Designing a minibinder for a Heyndrickxia ginsengihumi esterase/lipase family protein

A histidine marks this site, at the end of a target strand that runs beside helices bearing oily and aromatic side chains. The target is an esterase/lipase family protein from Heyndrickxia ginsengihumi, possibly just one domain of it, and the binder has 89 residues. Every structure and binding outcome here comes from computational prediction, not measurement.

Target sequence: MFLEEGVTIKVILIHGFNKTSKDMWTLENNLKQFGYECFSPDFELTYKEIEHSTAVLEEILEEMDTFHLKTDEKVHLIGHSTGGLVIRKLIANSKYVHKIGRLF

Starting binder: GPSITVEVDDDGVYSVYVDDELFITASAVPVDDDDDGIDVIAQVDVADDDGSEDFSAFTPPGEDPDEVIRDILLALAAFLREIRERRRQ

The binder's fifth strand pairs with the target's backbone at L77, G79 and S81, around that histidine, H80. Its helix lies against target T26, L27, N30, L31, F34 and Y36. Each trial alters the incumbent, the best binder so far.

Q: Trial 1 changes V to M at position 31, a loop residue grazing target I91, and D to G at position 71, a helix residue that packs against target F34 and Y36 and hydrogen-bonds to Y36. Is predicted binding increased, decreased or unchanged?

A: Decreased, and no reliable complex emerges. Glycine removes the side chain that meets both rings and tends to loosen helices, making it the likelier cause.

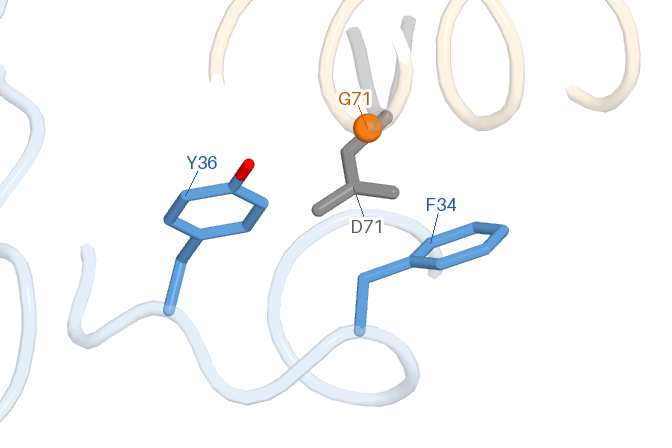
D to G at position 71 near target F34 and Y36, with the old side chain gray, the new orange and target residues blue. Only one of the repeated predictions is pictured each time, with dashes for its possible hydrogen bonds; the text counts only contacts that most of the models share.

Q: Trial 2 changes S to R at position 56, A to E at 75 and F to M at 79. S56 hydrogen-bonds to target G79 and R88. In the helix, A75 rests on target N30 and L31, with a backbone hydrogen bond to N30, and F79 on target T26. What would you anticipate?

A: A large predicted decline, with no trustworthy binding arrangement. Arginine may repel target R88, and glutamate may not fit the alanine's space.

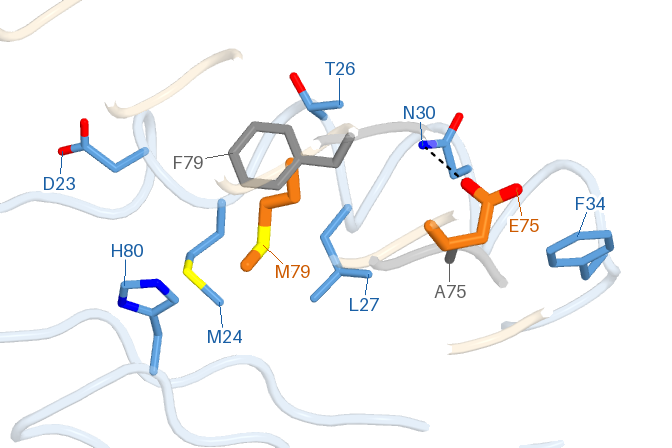
F to M at position 79 and A to E at 75, near target T26, L27 and N30.

Q: Trial 3 changes P to M at position 60, E to K at 67 and A to D at 75. Loop residue P60 lies against target K74 and H76, E67 brushes target Y36, and A75 sits on target N30 and L31. Is affinity expected to increase?

A: No; a large decrease is expected, and the binder cannot be placed with confidence. Burying a charge beside target L31 is a plausible cost, though the other changes may contribute.

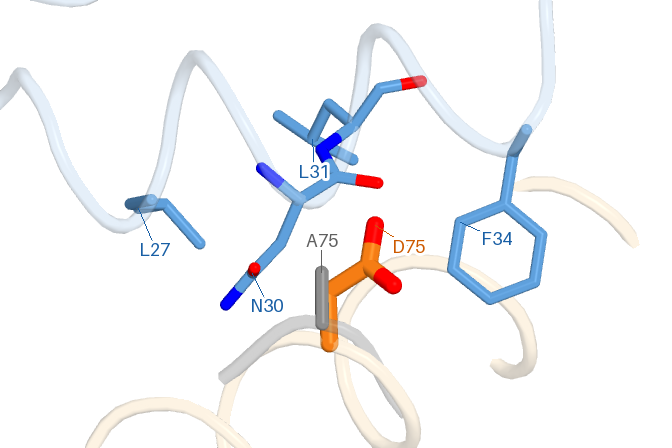
A to D at position 75, overlaid on the incumbent's pose near target N30 and L31.

Q: Trial 4 changes F to L at position 58 and E to K at 63. F58 pairs its backbone with target L77 and packs against target L77, I87 and I91; loop residue E63 has no lasting contact. Does the modelled association become less stable?

A: No, predicted stability is about the same. Leucine keeps those contacts, although binder V68 loses target Y36. This oily patch apparently does not require a ring. The incumbent stays.

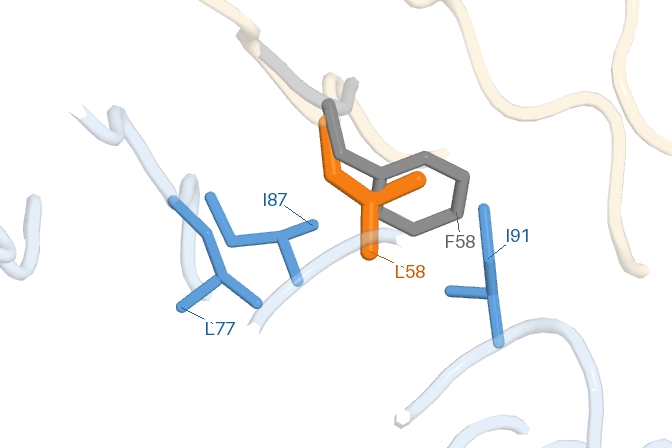
F to L at position 58, beside target L77, I87 and I91.

Q: Trial 5 changes I to K at position 72, which packs against target I78, and A to S at 75, over target N30 and L31. How would you classify the effect?

A: Predicted binding is greatly decreased, with no dependable pose. Both changes put polar groups against nonpolar surface, which probably costs more than it returns.

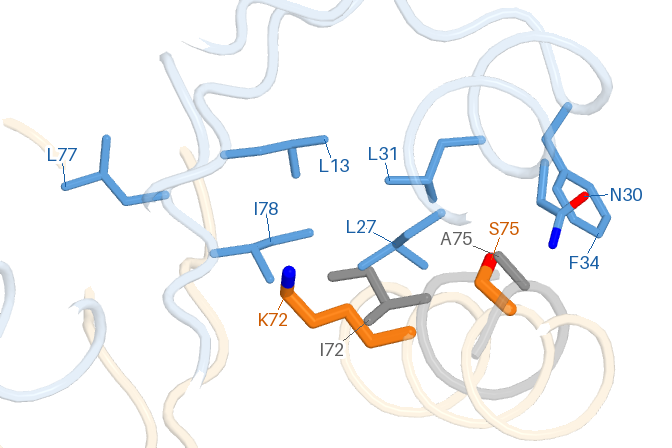
A to S at position 75 and I to K at 72, overlaid on the incumbent's pose near target L31 and I78.

Q: Trial 6 changes T to S at position 59, which ends the pairing strand against target H76, and P to A at 60, against target K74 and H76. What outcome would you anticipate?

A: Essentially no predicted change, so the incumbent remains. Serine hydrogen-bonds to H76, while alanine keeps the packing and adds a backbone bond to H76. Binder V68 loses target Y36, and the gains and losses may cancel.

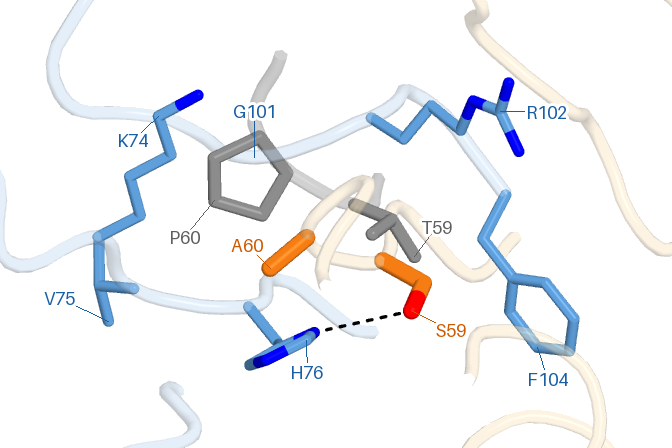
P to A at position 60 and T to S at 59, near target K74 and H76.

Q: Trial 7 changes D to A at position 35, a loop residue without a stable contact, and L to M at 76, a helix residue against target L27. Is affinity expected to rise?

A: No; essentially no change is expected, and neither change is kept. Methionine only skims target L27 and I78, but its similar size and oiliness may suffice.

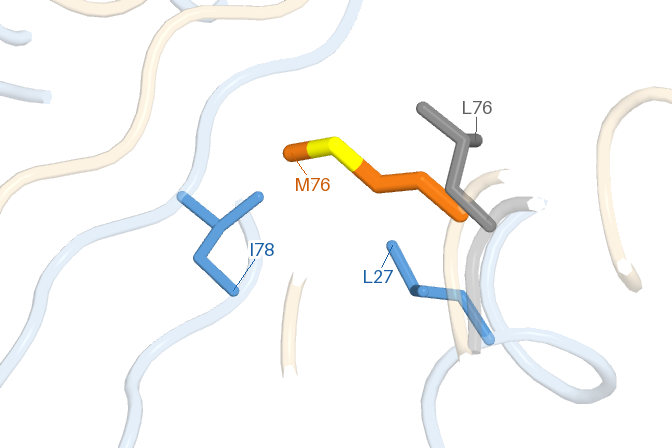
L to M at position 76, near target L27 and I78.

Q: Trial 8 changes F to Y at position 58, against target L77, I87 and I91, and D to E at 71, against target F34 and Y36. Does the association become less stable?

A: No, it is predicted to become more stable, and this becomes the incumbent. Tyrosine keeps its backbone bond and packing with L77 but eases off I87 and I91. Glutamate retains the aspartate's contacts, including the hydrogen bond to Y36. The contacts do not explain the gain.

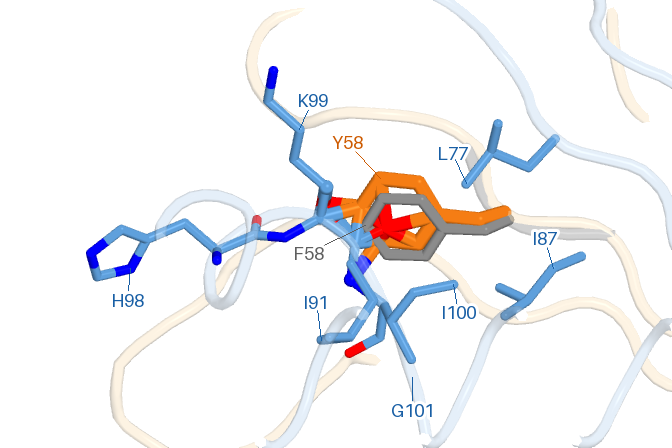
F to Y at position 58, near target L77, I87 and I91.

Q: Trial 9 changes P to K at position 30, a strand residue with no persistent contact, and D to F at 35, which now brushes target V97. Is predicted binding increased, decreased or unchanged?

A: Sharply decreased. Phenylalanine packs against target I91, but the binder shifts, losing the bond from its S56 to target R88 and the packing of its E71 on target Y36. The new contact may pull it away from a better fit.

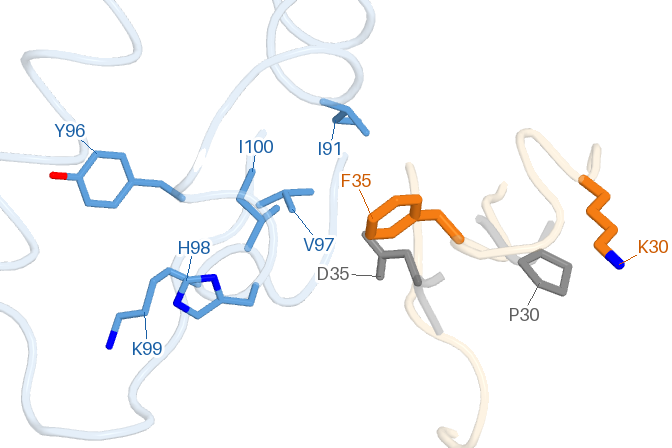
D to F at position 35 and P to K at 30, near target I91 and V97.

Q: Trial 10 changes D to E at position 34, in a loop without lasting target contact, and F to L at 55, a strand residue now against target L27 and H80. What would you expect?

A: A large predicted decline. Leucine keeps H80 but loses L27, and the pose moves. A broad side chain may be needed to span the target's strand and helix.

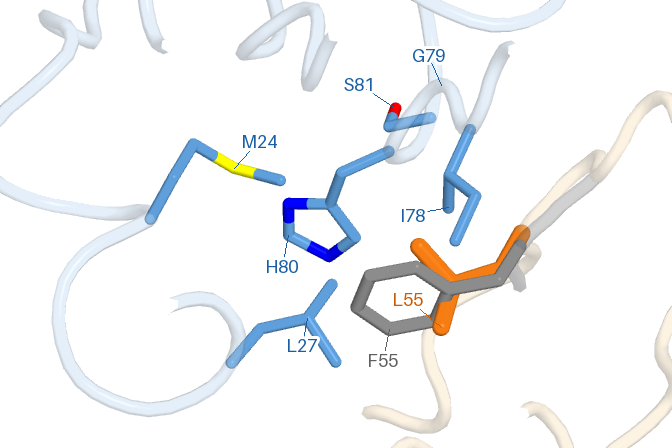
F to L at position 55, near target L27 and H80.

Q: Trial 11 changes L to M at position 74, against target F34, and A to R at 75, against target N30 and L31. Is affinity expected to increase?

A: No; a steep decrease is expected, with no credible docking. All four polar replacements for A75 have fared badly, suggesting a snug, nonpolar spot, although none was tried alone.

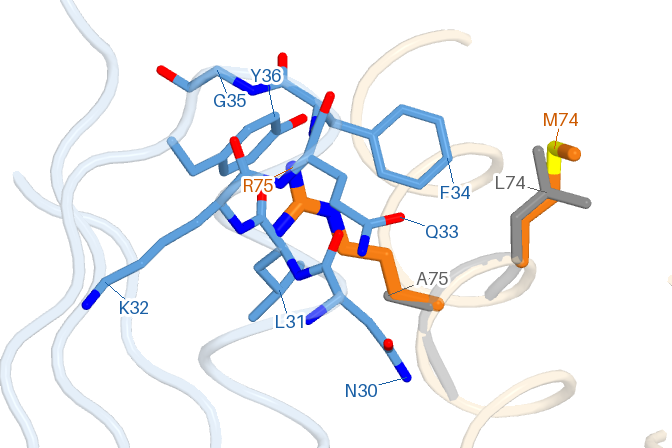
A to R at position 75 and L to M at 74, overlaid on the incumbent's pose near target N30, L31 and F34.

Q: Trial 12 changes E to T at position 71, which meets target F34 and hydrogen-bonds to Y36, and L to F at 76, against target L27. Is the association destabilized?

A: Yes, greatly in the prediction, which finds no reliable complex. Threonine, like glycine, lacks the carboxylate that may anchor Y36, and phenylalanine could crowd L27.

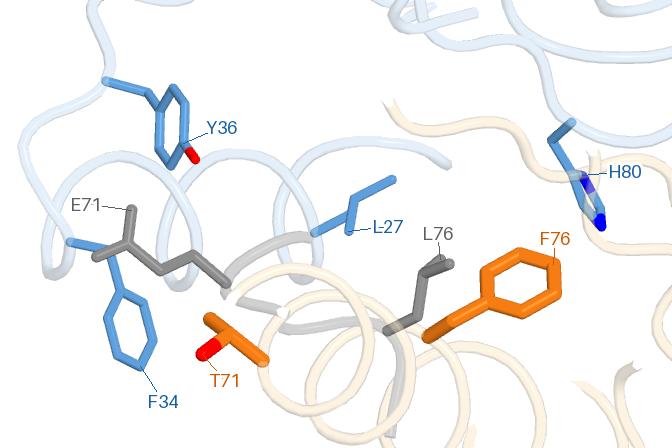
E to T at position 71 and L to F at 76, near target L27, F34 and Y36.

Q: Trial 13 changes D to L at position 39, a strand residue that no longer holds its original salt bridge to target R88, and F to W at 55, against target L27 and H80. How would you classify the effect?

A: Predicted binding is increased, and both changes carry forward. Tryptophan spreads across target M24, L27, I78, G79 and H80, leucine packs against R88, and binder A57 meets target I78. The added packing seems to outweigh lost hydrogen bonds from binder E53 to H80 and binder S56 to R88.

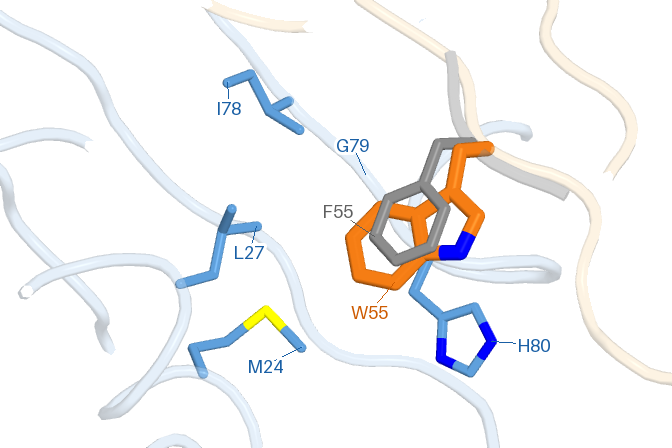
F to W at position 55, among target M24, L27, I78, G79 and H80.

Q: Trial 14 changes G to V at position 62, A to Q at 78 and E to Q at 82. Loop residue G62 has no regular contact; in the helix, A78 grazes target N30 and E82 target T26. What would you anticipate?

A: A predicted improvement, giving a new incumbent. Q82 hydrogen-bonds to N30, Q78 brushes target N30 and Q33, and V62 skims target H76. Binder E53 bonds to target H80 again and packs against it. Amides probably suit this polar rim, but no single change can take the credit.

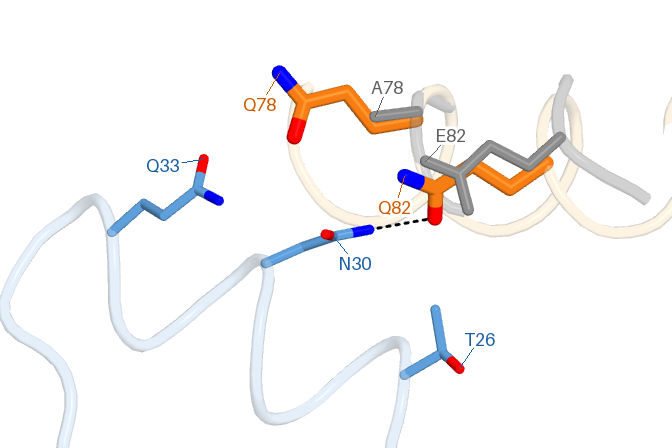
E to Q at position 82 and A to Q at 78, near target T26, N30 and Q33.

Q: Trial 15 changes Y to G at position 58, which pairs with target L77 and now packs against target L77, I91 and F104, and I to L at 72, against target I78. Is affinity expected to rise?

A: No; a large decrease is expected, and the pose becomes uncertain. Glycine strips away the packing that phenylalanine, leucine and tyrosine all supply and may weaken the strand. The share owed to position 72 is unknown.

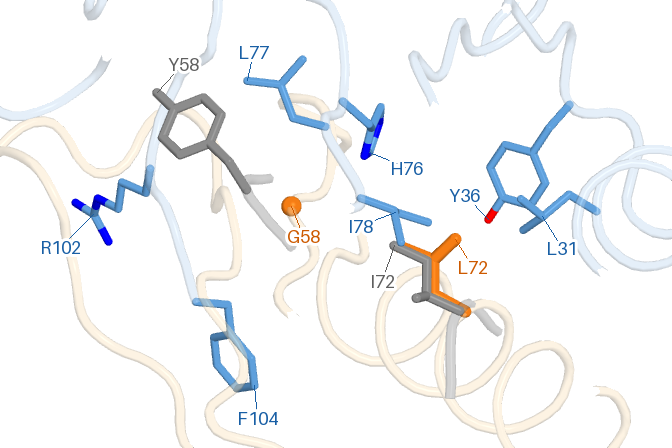
Y to G at position 58 and I to L at 72, near target L77, I78 and F104.

Q: Trial 16 changes P to Y at position 60, V to I at 68 and L to N at 76. P60 lies against target K74, V75 and H76, V68 skims target I9, Y36 and H76, and L76 grazes target L27. Does the association become less stable?

A: Yes, much less stable in the model. Tyrosine packs against target K74, Y96 and I100, isoleucine against H76, and asparagine meets L27 and hydrogen-bonds to target H80. However, binder E53 loses H80 and binder W55 loses target M24. A polar group near L27 may disturb this cluster despite the new contacts.

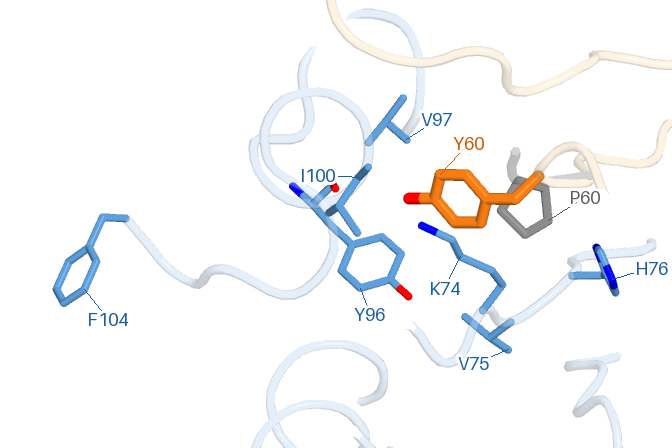
P to Y at position 60, near target K74, H76, Y96 and I100.

Q: Trial 17 changes I to L at position 41, a strand residue brushing target R88, and E to Y at 53, a loop residue packed against and hydrogen-bonded to target H80. Is predicted binding increased, decreased or unchanged?

A: About unchanged, so the incumbent stands. Leucine still brushes R88, while tyrosine leaves H80 and binder A75 loses target F34. Gains elsewhere, including the restored bond from binder S56 to R88, may compensate.

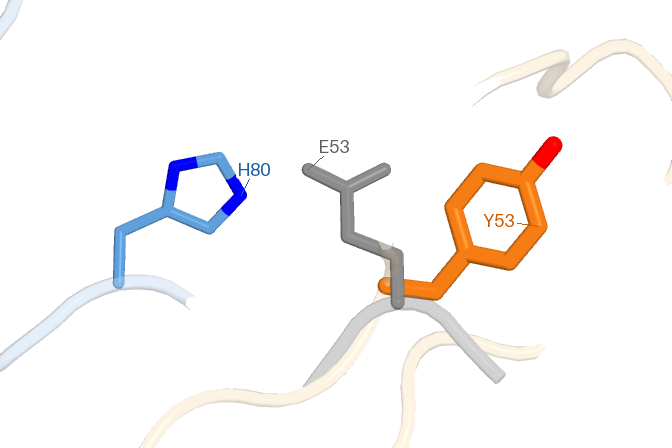
E to Y at position 53, near target H80.

The best design is the one from trial 14, carrying the changes from trials 8, 13 and 14. It is predicted to bind far better than the start, with a confidently modelled interface.

Final binder: GPSITVEVDDDGVYSVYVDDELFITASAVPVDDDDDGILVIAQVDVADDDGSEDWSAYTPPVEDPDEVIREILLALAQFLRQIRERRRQ

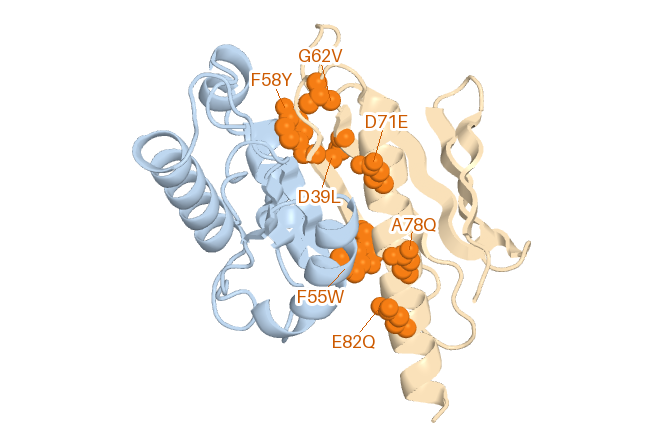
The final complex, with the target pale blue, the binder pale orange and side chains that differ from the start as orange spheres.

The predictions favor a binder strand whose positions 54, 56 and 58 pair with target S81, G79 and L77. Position 55 does best with a broad aromatic, tryptophan, reaching from target H80 to M24 and L27. Position 58 suits a substantial hydrophobic or aromatic side chain over target L77, and the best design also sets leucine 39 against target R88.

Along the binder helix, they favor an acid at 71 for target Y36, isoleucine at 72 for target I78, alanine at 75 for target N30 and L31, leucine or methionine at 76, and glutamine at 82 for N30. They disfavor glycine at 58 or 71, polar side chains at 72, 75 or 76, a smaller residue at 55, and new peripheral contacts that displace the central ones. Because every trial combines changes, these preferences remain inferences.